# Editing a minibinder against Mycobacterium tuberculosis MT1877

The target is the uncharacterized protein MT1877 from Mycobacterium tuberculosis.

Target sequence: MGEVRVVGIRVEQPQNQPVLLLREANGDRYLPIWIGQSEAAAIALEQQGVEPPRPLTHDLIRDLIAALGHSLKEVRIVDLQEGTFYADLIFDRNIKVSARPSDSVAIALRVGVPIYVEEAVLAQAGLLIPDESDEEATTAVREDEVEKFKEFLDSVSPDDFKAT

Starting binder: SSEEEYQAAAERFEREFEEYIAFYRAKVAAAEEKGMSPEFIQMLREMLEEAEALYQIFQALVRAHQ

A model of the two together, with the target as the first chain:
């Protein structure tokens, strides 16, 4: 199992599909993982040190880990089946919890723990760099898009939670 | 005791997760009813799926504590 670093988020034109790009810490393979816009925003904000808008659920999960007295040790990307990646969160006392890779990476960045990838996953989906894509982490999500999203969430009435 | 403190914290976070999930469900329903763009509705659905997935992580962690 090899340690990886978050390179950043890329937006693939013309589809505007965000791609989480991970790179081997001690190698030259990259692992691309297609993710959603909300996950991309969460990861990009953390990498830039920007305070995330509420209500990002990844902040809640970080807070509960600390409040419950647990310790997250690492994240592992452990499998790829039929185009779907699988990840585990490894806590104190060897507690292992399955999670989506995007959520796991976002949590790992917020808590500050290493990310590992199984060799079989890198062998199956790893890419060697063709060109220019690996120089700097760049976010696909602009700050004004984050503000538009936050404004939408704030603009819906609190009564929407009780609409039945 | 520390076990009582753990259970109290777990119950608090259970309520907070349920509120977050209810929040996103309401946002999705409202956005659909108002005919908002498919892009915004999909983003809200992803937030809901994310909240549900993180709730499963929380629940698994609490079970492992037992």
């Amino acid at each position: 199992m090899g340690e990886v670093r978050v390179v950043g988020i890329r937006v693939e034109q013309p589809q505007n599909q965000p791609v989480l790009l991970l790179r081997e810490a001690n190698g030259d393979r990259y692992l691309p993982i297609w993710i959603g816009q909300s996950e991309a925003a969460a990861i990009a904000l953390e990498q830039q040190g920007v305070e995330p808008p509420r209500p990002l659920t990844h902040d809640l999960i970080r807070d509960l880990i600390a409040a419950l007295g647990h310790s997250l040790k690492e994240v592992r990307i452990v499998d790829l089946q039929e185009g779907t990646f699988y990840a585990d969160l490894i806590f104190d006392r060897n507690i292992k919890v399955s999670a989506r890779p995007s959520d796991s990476v976002a949590i790992a960045l917020r808590v500050g723990v290493p990310i590992y990838v199984e060799e079989a996953v890198l062998a199956q989906a790893g890419l060697l760099i063709p060109d220019e894509s690996d120089e700097e982490a760049t976010t696909a999500v602009r700050e004004d898009e984050v503000e538009k999203f936050k404004e939408f969430l704030d603009s819906v009435s609190p009564d929407d939670f009780k609409a039945t | 005791s520390s076990e009582e403190e753990y259970q109290a914290a777990a119950e608090r976070f259970e309520r907070e997760f349920e509120e977050y999930i209810a929040f996103y469900r309401a946002k999705v329903a409202a956005a659909e009813e108002k005919g908002m763009s498919p892009e915004f509705i999909q983003m809200l659905r992803e937030m809901l799926e994310e909240a549900e997935a993180l709730y499963q992580i929380f629940q698994a962690l609490v079970r492992a504590h037992q």

All structures and outcomes here are computed predictions, so experiments could show something different.

## Round 1: Glu16Ile/Glu46Arg

The Glu16Ile/Glu46Arg variant is predicted to bind about as tightly as the starting design. Binder Ile16 rests against target Leu60, as the glutamate did. Arg46 removes a negative charge near target Glu39, keeps the hydrogen bond to the target backbone at Gln37 and adds one at Ile35, while the binder shifts position. The edits could each be neutral or could cancel out, and neither is kept.

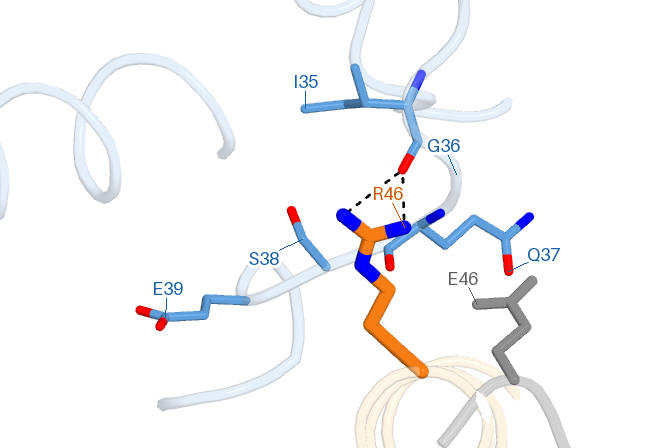
Glu46Arg, with the old side chain in gray, the new one in orange, and target Ile35 through Glu39 in blue. These views use one predicted model apiece and draw its polar contacts as dashes; the description keeps to bonds found in a majority of the models.

## Round 2: Tyr6Met/Ala53His

With Tyr6Met/Ala53His, the complex is predicted to form far less readily, and the binder cannot be placed reliably. Binder Tyr6 lies against target Leu68 and hydrogen-bonds to target His70, a bond methionine is unlikely to replace. Ala53 only grazes target Arg100 and Asp103, where a histidine may lack room. Either edit could be responsible, and both are dropped.

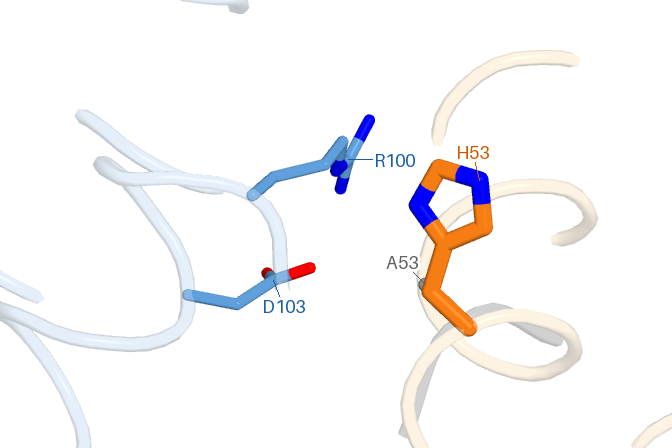
Ala53His beside target Arg100 and Asp103.

## Round 3: Phe17Thr/Leu61Trp

The Phe17Thr/Leu61Trp variant is expected to bind far less strongly than the starting design. Its modelled position is uncertain, so the old contacts are the only guide. Binder Phe17 covers target Leu60, Ile61 and Leu64, a nonpolar patch that a small, polar threonine would probably leave exposed. Binder Leu61 fits against target His70 and Phe91, where tryptophan may be too large.

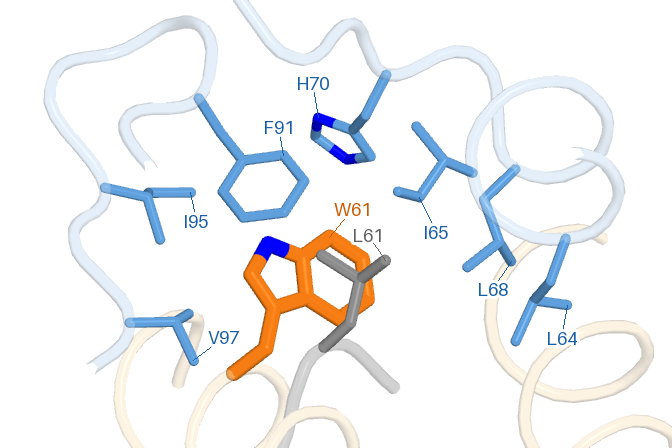
Leu61Trp among target residues including Leu64, His70 and Phe91.

## Round 4: Glu49Asp/Leu61Tyr

As long as it carries Glu49Asp/Leu61Tyr, the binder is predicted to fall far short of the starting design, again without a dependable bound structure. Binder Glu49 has no consistent contact with the target, so suspicion falls on tyrosine crowding target His70 and Phe91. However, aspartate is a poorer helix former than glutamate and could also contribute.

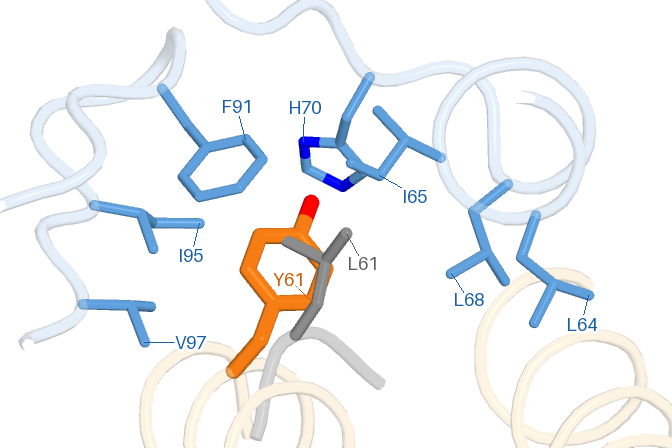
Leu61Tyr among target residues including Leu68, His70 and Phe91.

## Round 5: Phe23Tyr/Leu54Phe

The modelled Phe23Tyr/Leu54Phe complex is about as tight as the starting one. Binder Phe23 only brushes target Leu153, whereas Tyr23 hydrogen-bonds to its backbone and touches target Pro158. Phe54 keeps the leucine's contacts with target Thr57, His58 and Asp103 and extends to Ile61 and Ile107. Losses elsewhere, including the bond from binder Glu46 to target Gln37, may offset these gains. The starting design stays.

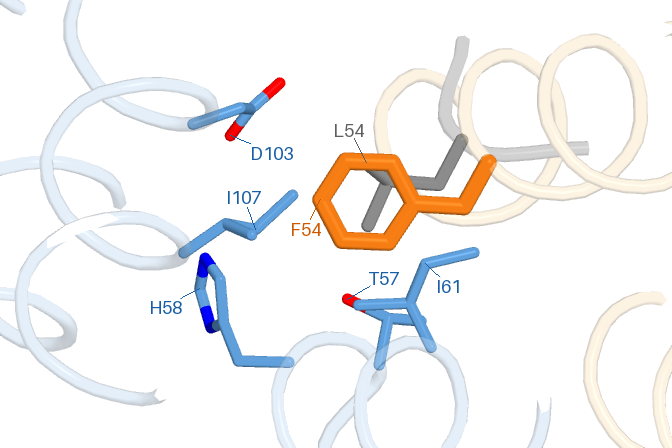
Leu54Phe with target Thr57, His58, Ile61, Asp103 and Ile107.

## Round 6: Ala64Ile

With Ala64Ile, the complex is computed to form less readily, and no clear binding arrangement emerges. Binder Ala64, near the end of the second helix, sits against target Ile95. A methyl group may be all that fits comfortably there, so a branched side chain could push the surfaces apart even though both are nonpolar.

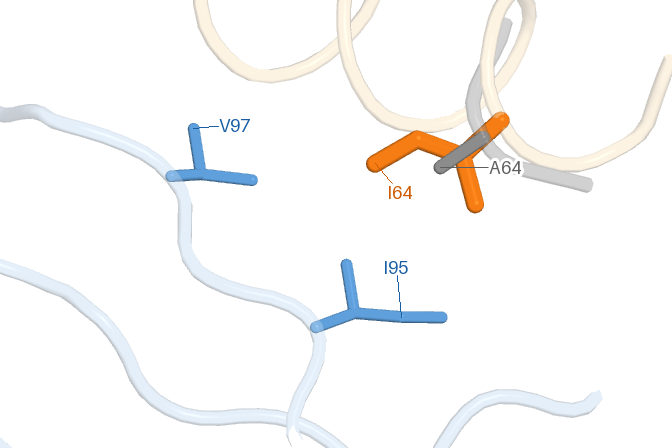
Ala64Ile next to target Ile95 and Val97.

## Round 7: Glu16Arg

The Glu16Arg variant is predicted to bind far more strongly and becomes the best design so far. Binder Arg16 lies on target Leu60 just as Glu16 did, so the direct contact does not explain the gain. Elsewhere, binder Tyr20 picks up target Phe161, and binder Phe40 and Met43 reach target Phe152. Removing a negative charge may also help, since the target helix bearing Leu60 includes the acidic Asp63.

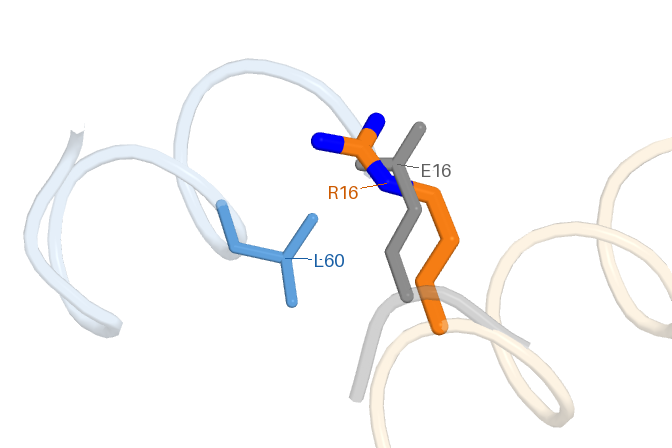
Glu16Arg beside target Leu60.

## Round 8: Phe17Arg

With Phe17Arg included, the binder is expected to underperform the best design so far by a wide margin. Phe17 nestles among target Thr57, Leu60, Ile61 and Leu64, while arginine finds no lasting contact. The binder shifts, and its Tyr6 loses target His70. The likely cause is that this largely nonpolar patch cannot compensate for burying a charge.

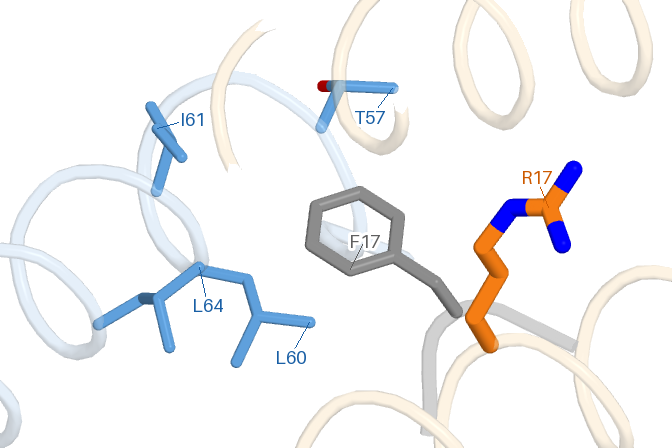
Phe17Arg with target Thr57, Leu60, Ile61 and Leu64.

## Round 9: Arg16Tyr

The Arg16Tyr complex is predicted to be far less tight than that of the best design so far. Tyrosine still touches target Leu60, but binder Tyr6 loses target His70 and binder Phe13 loses target Asp63. A rigid ring may disturb how the first helix sits, outweighing any benefit of leaving out the negative charge. Arg16 stays.

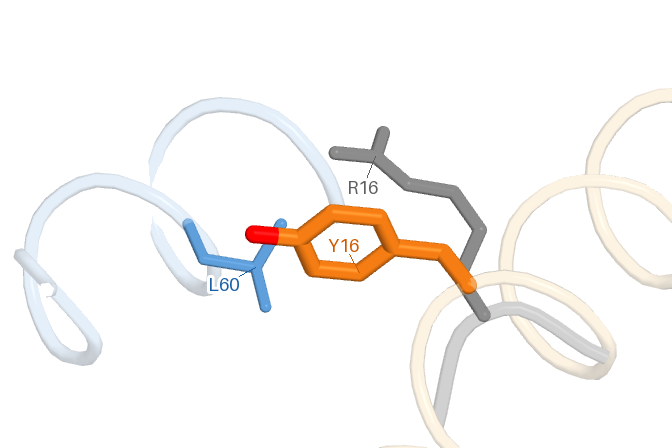
Arg16Tyr beside target Leu60.

## Round 10: Phe40Leu/Leu54Met

With Phe40Leu/Leu54Met, the complex is predicted to form more readily, and both edits join Arg16 in the best design so far. Binder Leu40 keeps target Phe152 but gives up target Val156. Met54 touches the same target residues as the leucine did: Thr57, His58, Ile61 and Asp103. Nearby, binder Glu50 gains a hydrogen bond to target Thr57. Flexible methionine may fit this partly polar site more easily, though neither edit is tested alone.

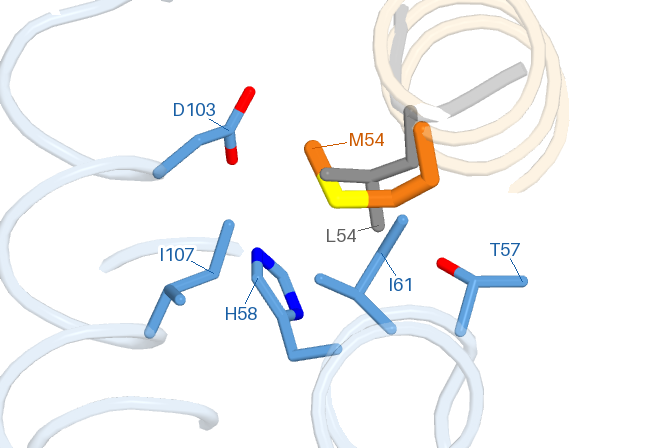
Leu54Met with target Thr57, His58, Ile61, Asp103 and Ile107.

## Round 11: Glu46Gln

The Glu46Gln variant is expected to bind less strongly and is dropped. Binder Glu46 hydrogen-bonds to the target backbone at Gln37 and Ser38 and to the Ser38 side chain. Glutamine keeps only the Ser38 backbone bond. These target residues begin a helix, where exposed backbone NH groups tend to favor a carboxylate, which probably explains why a neutral amide of similar size does worse.

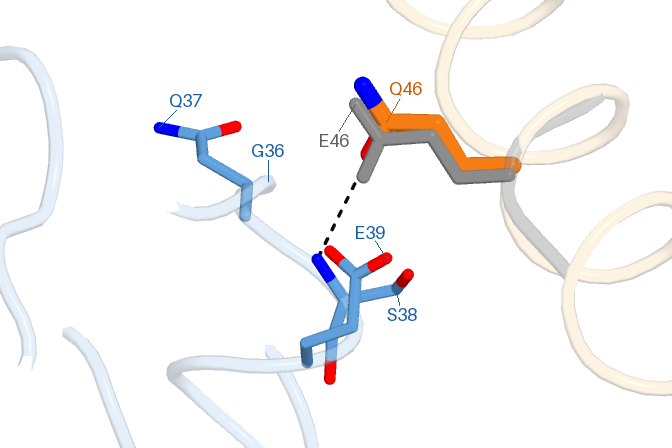
Glu46Gln with target Gly36, Gln37, Ser38 and Glu39.

## Round 12: Tyr20Ser

A binder carrying Tyr20Ser is predicted to underperform the best design so far. Tyr20 spans target Thr57, Leu60 and Phe161 and hydrogen-bonds to the backbone of target Pro55. Serine trades all of this for a hydrogen bond to target Asp160, and binder Arg16 and Phe17 lose contacts too. It seems too short to bridge these separate stretches of the target.

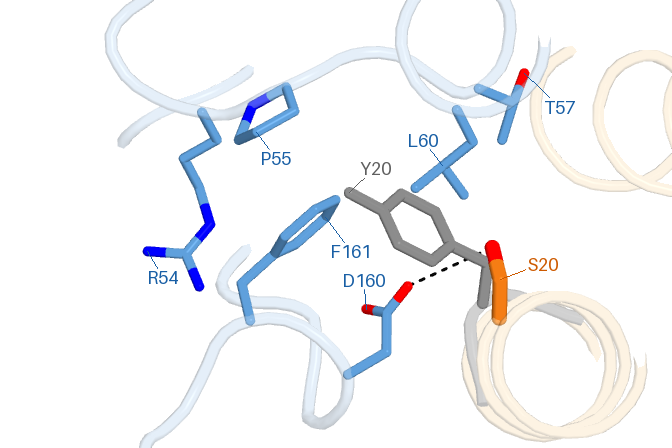
Tyr20Ser with target residues including Pro55, Thr57, Leu60, Asp160 and Phe161.

## Round 13: Tyr6Leu/Arg16Trp

The Tyr6Leu/Arg16Trp complex is computed to be far less tight, and its geometry is uncertain. Leucine cannot make the hydrogen bond from binder Tyr6 to target His70. Tryptophan replaces an arginine that now touches target Leu60 and hydrogen-bonds to target Thr164. The result agrees with the poor showing of a ring at binder position 16 in round 9, but the two effects cannot be separated.

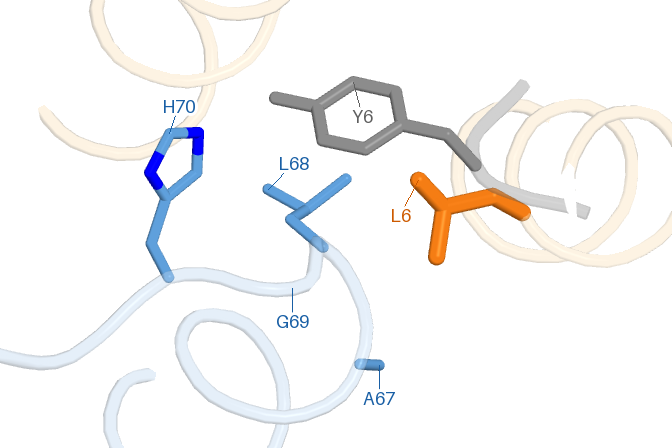
Tyr6Leu beside target Ala67, Leu68, Gly69 and His70.

## Round 14: Phe23Arg

With Phe23Arg, the complex is predicted to form less readily. In the best design so far, binder Phe23 lies against target Val156, Pro158 and Phe161. Arginine instead forms a salt bridge with target Asp160 and a hydrogen bond to its backbone. Water competes for such polar interactions, so they probably fail to repay the lost nonpolar packing.

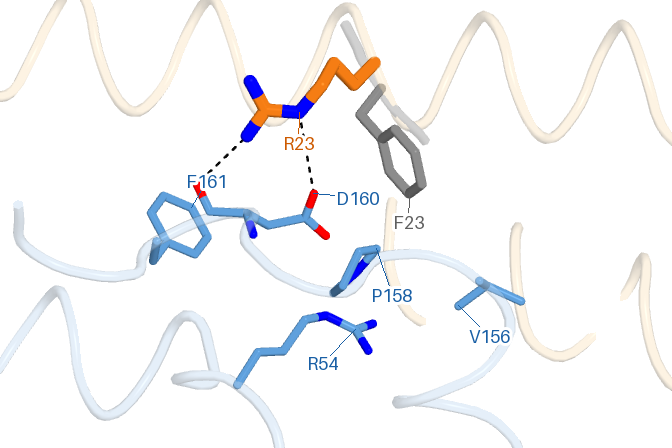
Phe23Arg with target Arg54, Val156, Pro158, Asp160 and Phe161.

## Round 15: Arg16Ile

The Arg16Ile variant is expected to bind slightly more strongly and becomes the best design so far. Isoleucine keeps target Leu60 and gives up the hydrogen bonds to target Thr164, so neither those bonds nor the positive charge appears essential. This suggests that the gain in round 7 comes mainly from removing glutamate. It also hints that Glu46Arg masks a benefit of Ile16 in round 1, although the surrounding sequence differs.

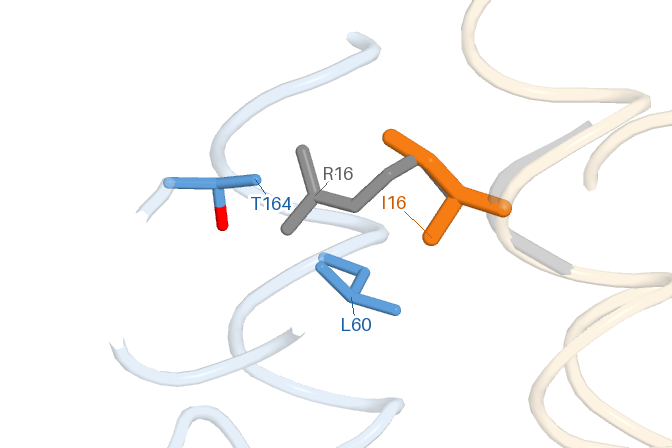
Arg16Ile with target Leu60 and Thr164.

## Round 16: Tyr20Leu

With Tyr20Leu in place, the binder is predicted to trail the best design so far. Tyr20 hydrogen-bonds to target Arg54 and the Pro55 backbone while pressing against target Thr57, Leu60 and Phe161. Leucine only skims Thr57 and Leu60. Taken with the serine result, this suggests the site needs both the reach of the ring and its hydroxyl.

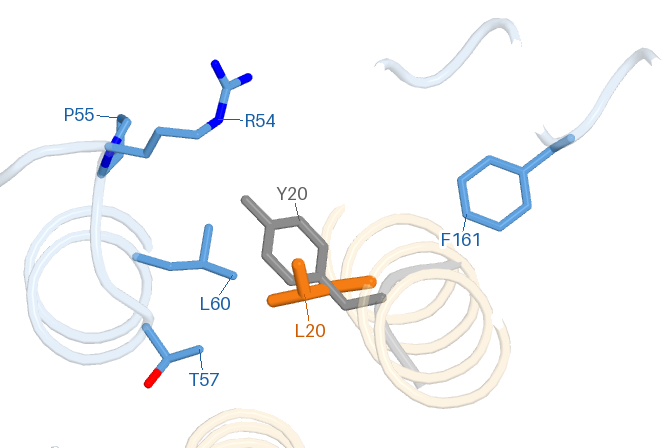
Tyr20Leu with target Arg54, Pro55, Thr57, Leu60 and Phe161.

## Round 17: Glu46Tyr

The modelled Glu46Tyr complex is far less tight than that of the best design so far. Tyrosine leans on target Gln37 but makes none of the glutamate's hydrogen bonds to target Gln37 and Ser38. Binder Tyr20 also loses its bond to target Pro55. Added bulk and the complete loss of the glutamate's bonds may explain why tyrosine costs more than glutamine.

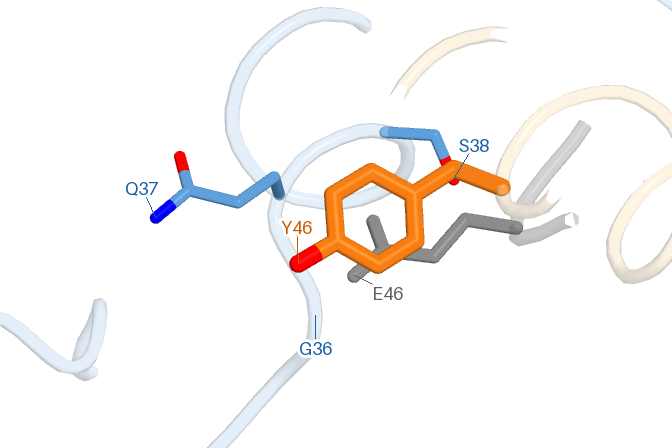
Glu46Tyr with target Gly36, Gln37 and Ser38.

## What this target wants from a binder

The best design overall carries Glu16Ile/Phe40Leu/Leu54Met and is predicted to bind far more strongly than the starting design, with a confidently modelled interface.

Final binder: SSEEEYQAAAERFERIFEEYIAFYRAKVAAAEEKGMSPELIQMLREMLEEAEAMYQIFQALVRAHQ

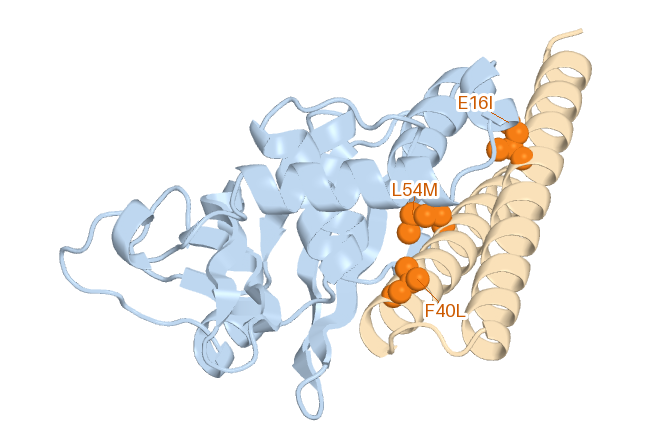
The final complex, with the target in pale blue, the binder in pale orange, and the Glu16Ile/Phe40Leu/Leu54Met side chains as orange spheres.

On the binder's first helix, the predictions favor Phe17 over the nonpolar patch of target Leu60, Ile61 and Leu64, Tyr20 linking target Arg54 and Pro55 to Phe161, and an aromatic ring at position 23 near target Pro158. Position 16, against target Leu60, does best with isoleucine, closely followed by arginine, and poorly with glutamate or tyrosine. Tyr6 on target His70 looks worth keeping, though it is only changed alongside other edits.

On the second helix, they favor Glu46 hydrogen-bonding to target Gln37 and Ser38, and a small Ala64 against target Ile95. Leu40 on target Phe152 and Met54 beside target Thr57 and His58 are favored as a pair. Paired edits also suggest keeping leucine at binder position 61, against target Phe91.

The predictions argue against putting a charge at binder positions 17 or 23, shortening Tyr20, replacing Glu46, or adding bulk near the end of the second helix. In the single edits here, a new hydrogen bond or salt bridge does not make up for losing a well-packed aromatic side chain.